# Fitting a nanobody to a lysidine-tRNA(Ile) synthetase domain

A site built from loops and short strands poses a mixed chemical problem: a binder must cover its nonpolar side chains while finding partners for the charges and backbone groups it shields from water. Here that site belonged to a Prevotellaceae protein containing a lysidine-tRNA(Ile) synthetase C-terminal domain.

Target sequence: MHIPETGTYVLSDNLKLKVETEECGDRYEPSRAADCACLDASDIKFPLTLRHIQPGDRFVPFGMTGTKLVSDYLTDRKKNIFEKRAQLVLTDAQQRILWLVGERTDNRFRITPHTQRALRLTLQ

Starting nanobody: QVQLVESGGGLVQAGGSLRLSCAASGSTSSILLMGWYRQAPGKQRELVATIERDGSTDYADSVKGRFTISRDNAKNTVYLQMNSLKPEDTAVYYCRHFFPGRNSPALYWGQGTQVTVSS

Modelled complex:
């Protein structure tokens, strides 16, 4: 699925992805919900791509410093083959994984004290 | 519930020094990043200094060479050593901690401690 801009995108009959940008003032609080991801938007450029995982996909799980295969990450989280086949990723225009949708963001795009603008991704 | 407690603020004459501390309680998680911000009356809150888990630091240009941030990971405590204080450093100083979260860091602010530098 191609995501050219902010908006709400229908993923299935019962699932939507809301894509927003927001300014990070002194009262900004990222969501703590598992179905919401807040990323530093400064280096993220549209269009984004929503797709299923592919062999060899790698990312840096939020809170970690090393690159990890998406398949290994999901195995460590005890995901079965059907859950892996259903797993979506959101990628930027450079094909960098931003979010294992509903599971884990990439640490390269984490919110920091220097973040001025954030991308907010919400499953509805 | 995480609580952040600042201490060490007060009144000091220009050229003097203060040491701020901020202790985090109520969490067993390793803190990703600790930082100090300040806000003078009528102004926006500004970043003063940060220290990451690996010890990497960053400072606002206005405080470089005068302020030193440090952390004690065993106590979940961040310190700000403020030397050569100027009246322009007068502000409420807030600590901020970035805790691990699932997709995004959990951010906590302290209640603030007043620093007043008299001429």
């Amino acid at each position: 699925m191609h995501i050219p801009e902010t908006g709400t995108y229908v993923l299935s009959d019962n699932l939507k992805l809301k894509v927003e940008t927001e300014e990070c003032g002194d009262r900004y609080e990222p969501s703590r919900a598992a179905d919401c991801a807040c990323l530093d938007a400064s280096d993220i450029k549209f269009p984004l791509t929503l797709r299923h995982i592919q062999p060899g996909d790698r990312f840096v799980p939020f809170g970690m410093t090393g690159t990890k295969l998406v398949s290994d990450y999901l195995t460590d989280r005890k995901k079965n083959i059907f859950e892996k086949r259903a797993q979506l990723v959101l990628t930027d225009a450079q094909q960098r994984i931003l979010w294992l949708v509903g599971e884990r963001t990439d640490n390269r795009f984490r919110i920091t004290p220097h973040t001025q603008r954030a991308l907010r991704l919400t499953l509805q | 519930q995480v609580q952040l407690v600042e201490s060490g603020g007060g009144l000091v004459q220009a050229g003097g020094s203060l040491r701020l501390s901020c202790a985090a309680s109520g969490s067993t998680s390793s803190i990703l990043l600790m930082g100090w911000y300040r806000q003078a009356p009528g102004k926006q809150r500004e970043l003063v200094a940060t220290i990451e888990r690996d010890g990497s630091t960053d400072y606002a240009d206005s405080v470089k060479g005068r302020f030193t941030i440090s952390r004690d990971n065993a106590k979940n405590t961040v310190y700000l050593q403020m030397n050569s204080l100027k009246p322009e450093d007068t502000a409420v100083y807030y600590c901020r901690h970035f805790f691990p979260g699932r997709n995004s860091p959990a951010l906590y602010w302290g209640q603030g401690t007043q620093v007043t530098v008299s001429s």

All structures and outcomes were computed, and none was measured. Numbering runs sequentially along each chain, without an antibody scheme. Each round altered the current lead, initially the starting nanobody, which had no reliably predicted binding position.

## Round 1: S104I

With S104I in CDR3, the third binding loop, predicted binding was diminished. A small hydroxyl side chain became a branched hydrocarbon, but neither version docked convincingly, so no contact explained the loss.

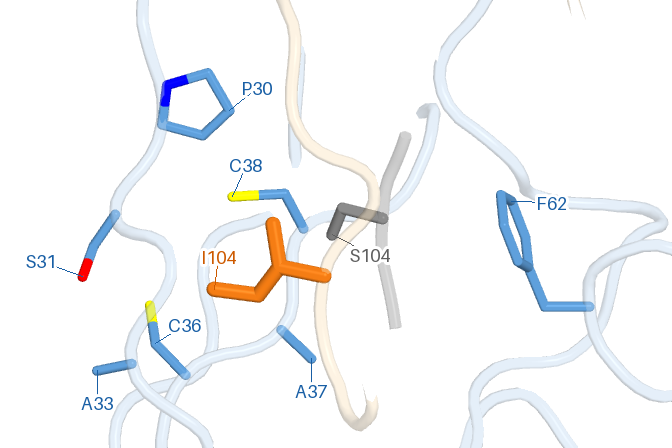
S104I near target P30, C36 and C38, with the old side chain gray, the new one orange and target residues blue. Only one of the repeated predictions is pictured each time, with dashes for its possible hydrogen bonds; the description keeps to bonds found in a majority of the models.

## Round 2: G101Y

G101Y worsened modelled binding. It put a bulky ring at a flexible CDR3 position, and the nanobody's placement stayed uncertain.

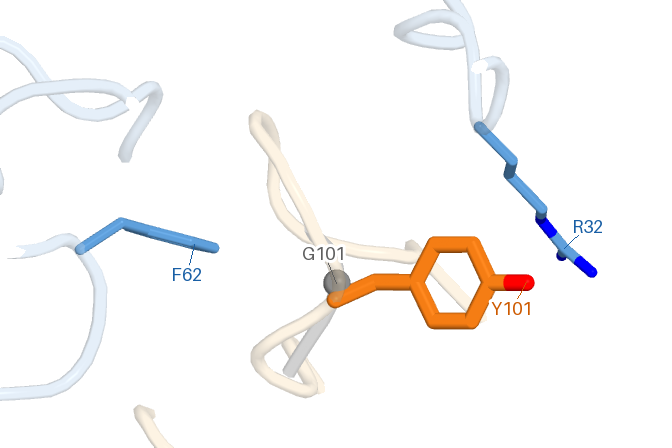
G101Y with target R32 and F62.

## Round 3: N103Q

The N103Q variant was predicted to bind less tightly than the current lead. This CDR3 amide grew by one carbon, with no dependable complex to show why that mattered.

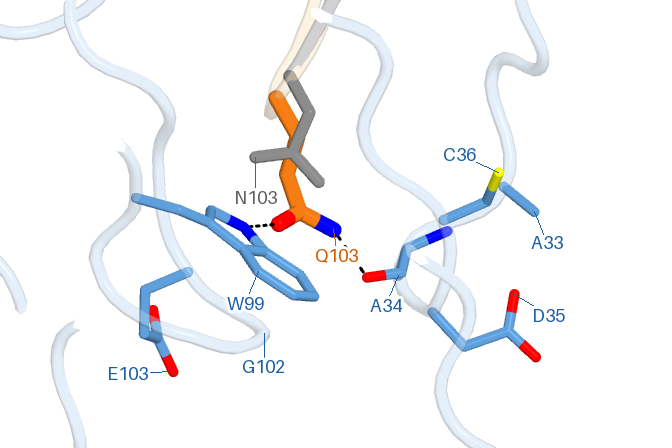
N103Q with target A34, C36 and W99.

## Round 4: G101S/S104W

The G101S/S104W variant was expected to associate less readily. Both CDR3 residues grew, docking remained unresolved, and their effects could not be separated.

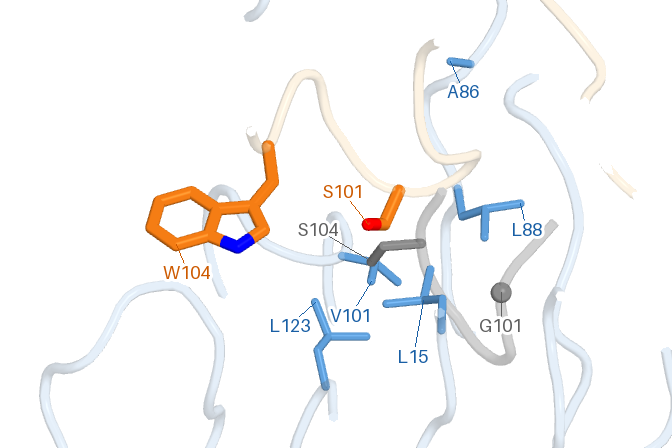
G101S/S104W with target L15, L88 and V101, the old binder laid onto the new pose.

## Round 5: G101M

Introducing G101M lowered computed binding. Every variant lacking this glycine had lost ground, perhaps because CDR3 needed its flexibility, though no trustworthy contacts supported that inference.

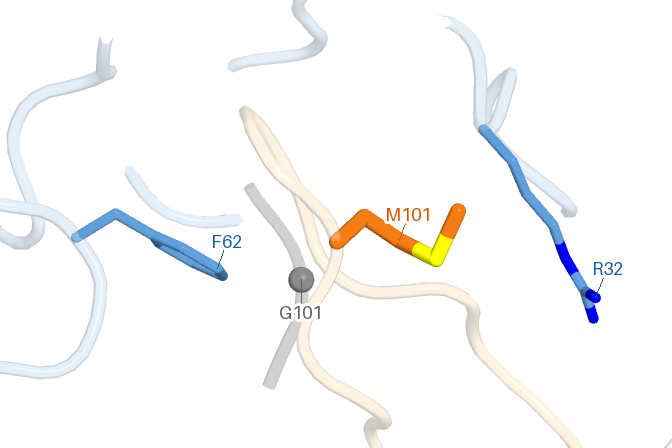
G101M with target R32 and F62.

## Round 6: A106I

Predicted affinity after A106I was greatly improved. The previously unplaced nanobody now docked, with I106 in CDR3 against target R32. Arginine has a hydrocarbon stem beneath its charged tip, which isoleucine could plausibly cover better than alanine. This variant became the current lead.

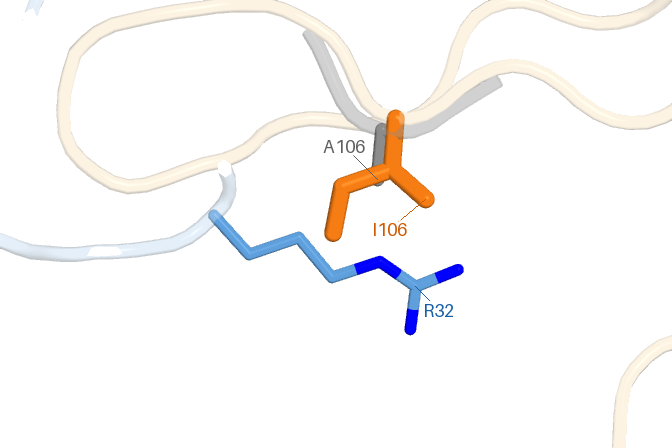
A106I with target R32.

## Round 7: L33I/R96F

In the presence of L33I/R96F, modelled binding was sharply diminished. L33 in CDR1 had rested on target P113, while R96 in CDR3 had grazed target D26 and Y28. With one side chain rebranched and the other's charge removed, reliable docking disappeared, and this round could not apportion the blame.

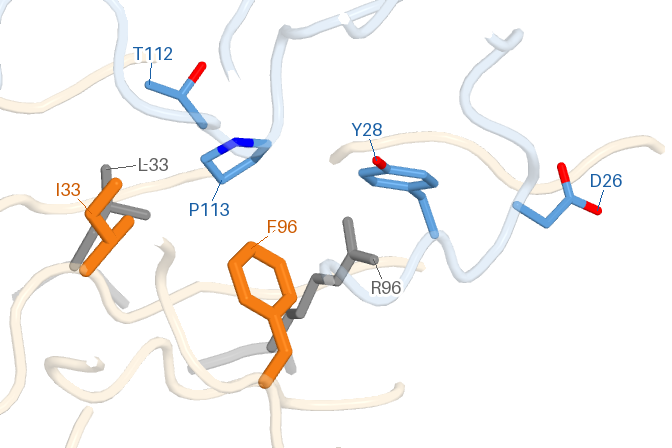
L33I/R96F with target D26, Y28 and P113.

## Round 8: R102D/P105L

R102D/P105L made predicted binding much worse. In CDR3, R102 had lain against target A34 and hydrogen-bonded through its backbone to target R104, while P105 had met target F62 and I111. The variant had no settled placement, possibly because of the charge reversal, the loss of proline's rigidity, or both.

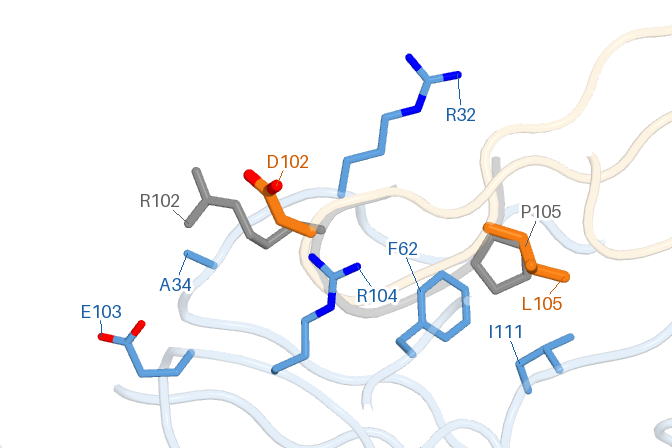
R102D/P105L with target A34, F62, R104 and I111.

## Round 9: R53F/R102K

The R53F/R102K variant was computed to bind far less tightly. R53 in CDR2 had only brushed target G63, whereas R102 had engaged target A34 and R104. Docking again became uncertain, although lysine kept the charge at 102. Either replacement could have been responsible.

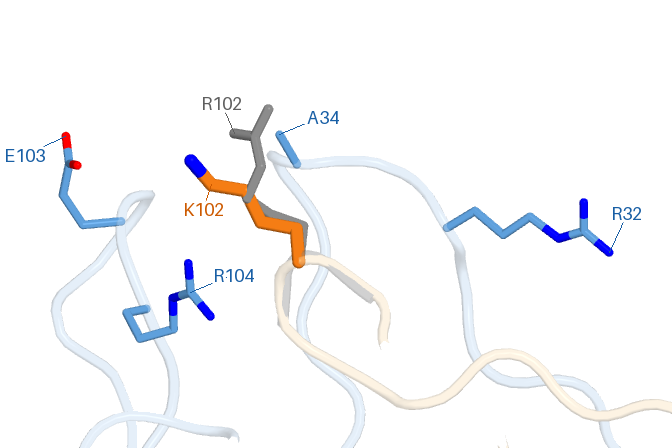
R102K with target A34, E103 and R104.

## Round 10: L33A

The L33A variant was predicted to associate more readily. Alanine, like leucine, sat against target P113. Framework Y37 gained a hydrogen bond to that proline's backbone, while binder S104 lost its packing against target P30. The smaller side chain may have allowed a closer fit around the proline. L33A joined A106I in the current lead.

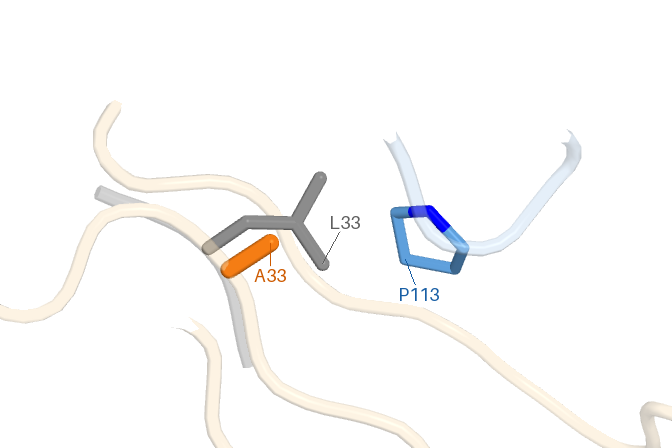
L33A with target P113.

## Round 11: S104G

Introducing S104G lowered expected binding steeply. Serine had hydrogen-bonded to the backbone of target C38, but glycine merely skimmed target F62 and T105. Framework W109 gained contact with target D26, apparently too little to offset the missing hydroxyl.

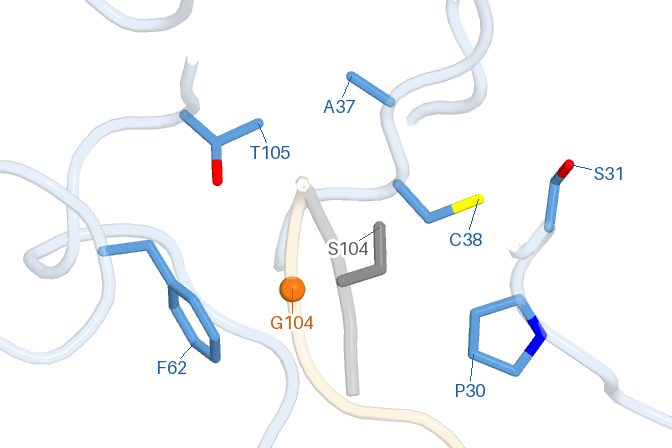
S104G with target C38, F62 and T105.

## Round 12: L32D

Computed affinity after L32D was greatly reduced. Leucine in CDR1 had leaned on target F62, whereas aspartate found no lasting partner. A short, water-loving carboxylate was probably a poor match for that nonpolar ring.

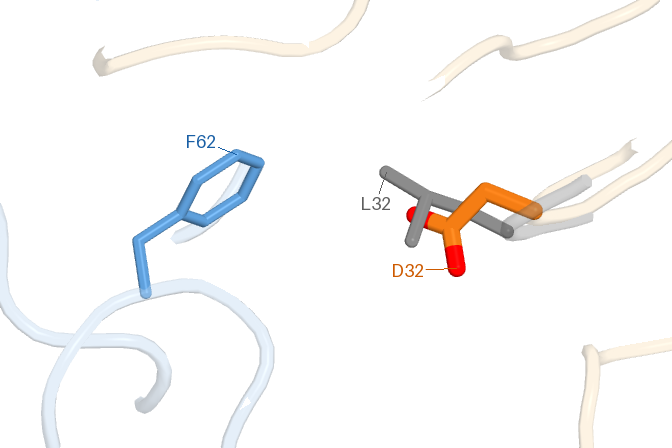
L32D with target F62.

## Round 13: F98W

With F98W, predicted binding was strongly diminished. This CDR3 phenylalanine had spanned target I111, T112 and P113, but tryptophan kept only the proline. Binder Y37 lost its hydrogen bond, although binder R96 gained one to the backbone of target Y28. The larger ring seemed to fit this stretch poorly.

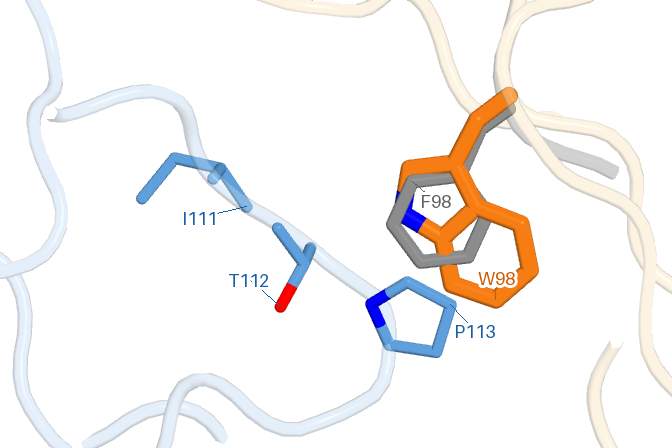
F98W with target I111, T112 and P113.

## Round 14: R53M

Under R53M, modelled binding roughly held. Arginine's glancing contact with target G63 gave way to no persistent contact, suggesting that it had contributed little. The current lead kept R53.

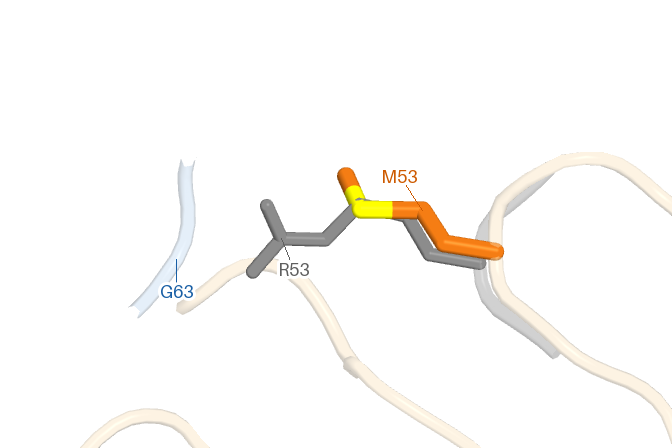
R53M with target G63.

## Round 15: M34V/F99Y

The M34V/F99Y variant was predicted to bind more tightly. Neither original residue had touched the target consistently. V34 in CDR1 now just reached target P113, and Y99 in CDR3 still had no stable contact.

Elsewhere, binder T50 gained packing against target H114, and binder R96 gained a hydrogen bond to the backbone of target Y28. The benefit was therefore probably indirect, through loop positioning, and could not be assigned to either replacement. Both entered the current lead.

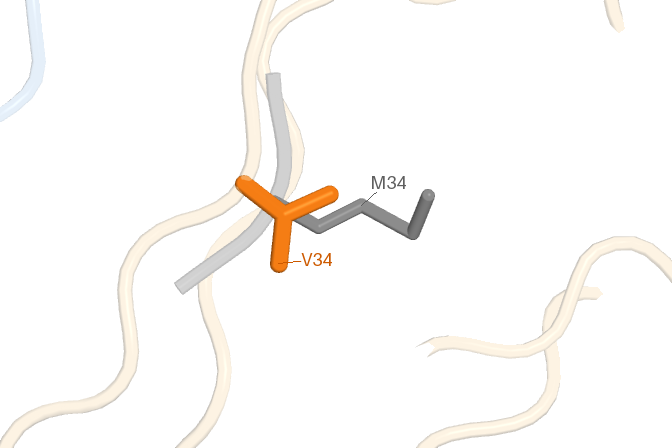
M34V, with no target residue near enough to be drawn.

## Round 16: R96F

The R96F variant was expected to associate far less readily. Phenylalanine traded arginine's hydrogen bond to target Y28 for packing against target P113. Two salt bridges vanished, binder R45 to target D26 and binder E52 to target R110, as did binder T50's contact with target H114.

New hydrogen bonds from binder Q39 and R45 to target D26 and G25, and packing of binder S104 against target P30, did not compensate. Such scattered changes suggested that the whole interface had shifted.

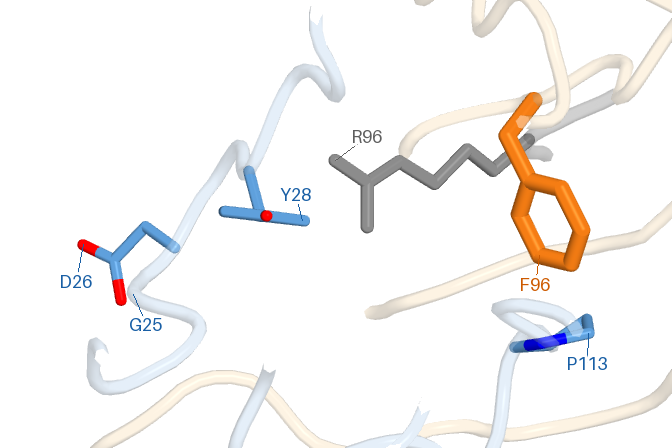
R96F with target G25, D26, Y28 and P113.

## Round 17: L107P

Introducing L107P lowered predicted binding. Proline kept this CDR3 leucine's contact with target P30 and added target Y28, while binder R102, I106 and Y108 also gained contacts. However, binder R53 and R96 lost their hydrogen bonds to the target backbone, and binder F98 left target I111. Proline's constrained backbone may have reshaped the loop at the expense of more useful interactions.

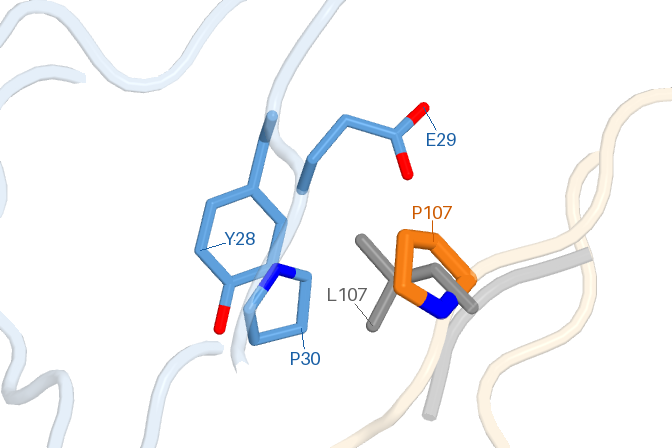
L107P with target Y28, E29 and P30.

## Round 18: R53H

Modelled affinity after R53H was essentially unchanged. R53 by now hydrogen-bonded to the backbone of target G63, while histidine made no sustained contact, so that bond appeared dispensable. The replacement was not kept.

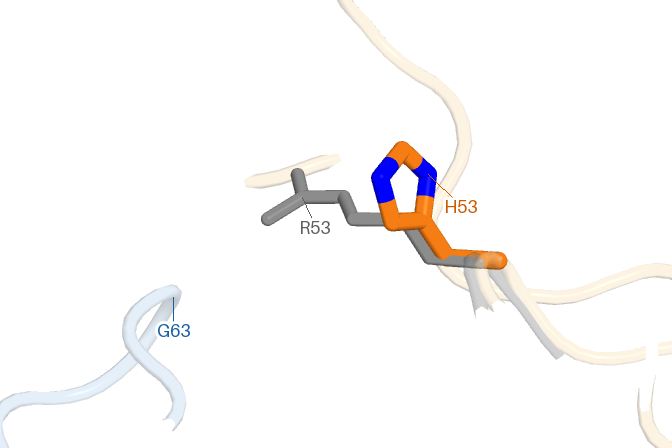
R53H with target G63.

## The resulting design

The best design carried L33A/M34V/F99Y/A106I. It was predicted to bind far better than the start, with a confidently modelled interface.

Final sequence: QVQLVESGGGLVQAGGSLRLSCAASGSTSSILAVGWYRQAPGKQRELVATIERDGSTDYADSVKGRFTISRDNAKNTVYLQMNSLKPEDTAVYYCRHFYPGRNSPILYWGQGTQVTVSS

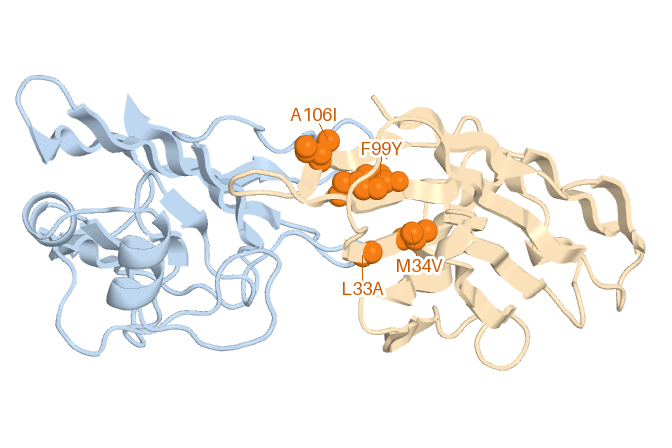
The final complex, with the target pale blue, the binder pale orange and side chains that differ from the start as orange spheres.

## What the predictions favored

The predictions favored closely sized nonpolar side chains: binder I106 against target R32, L32 and P105 against target F62, and L107 against target P30. Around target P113, they preferred a small A33 and the single ring of F98, with framework Y37 bonding to the target backbone. Binder V34 and Y99 helped as a pair.

Polar contacts completed the modelled interface. Binder R96 and S104 bonded to the backbones of target Y28 and C38, and the amide of binder N103 reached the backbones of target A34, C36 and T105. Binder R45, E52 and R102 formed salt bridges with target D26, R110 and E103, respectively, though none of these three binder residues was replaced alone.

Binder position 53 tolerated methionine or histidine. The predictions argued against aspartate at 32, phenylalanine at 96, tryptophan at 98, glycine at 104 and proline at 107. On the less certain starting design, they also disfavored enlarging G101, N103 or S104.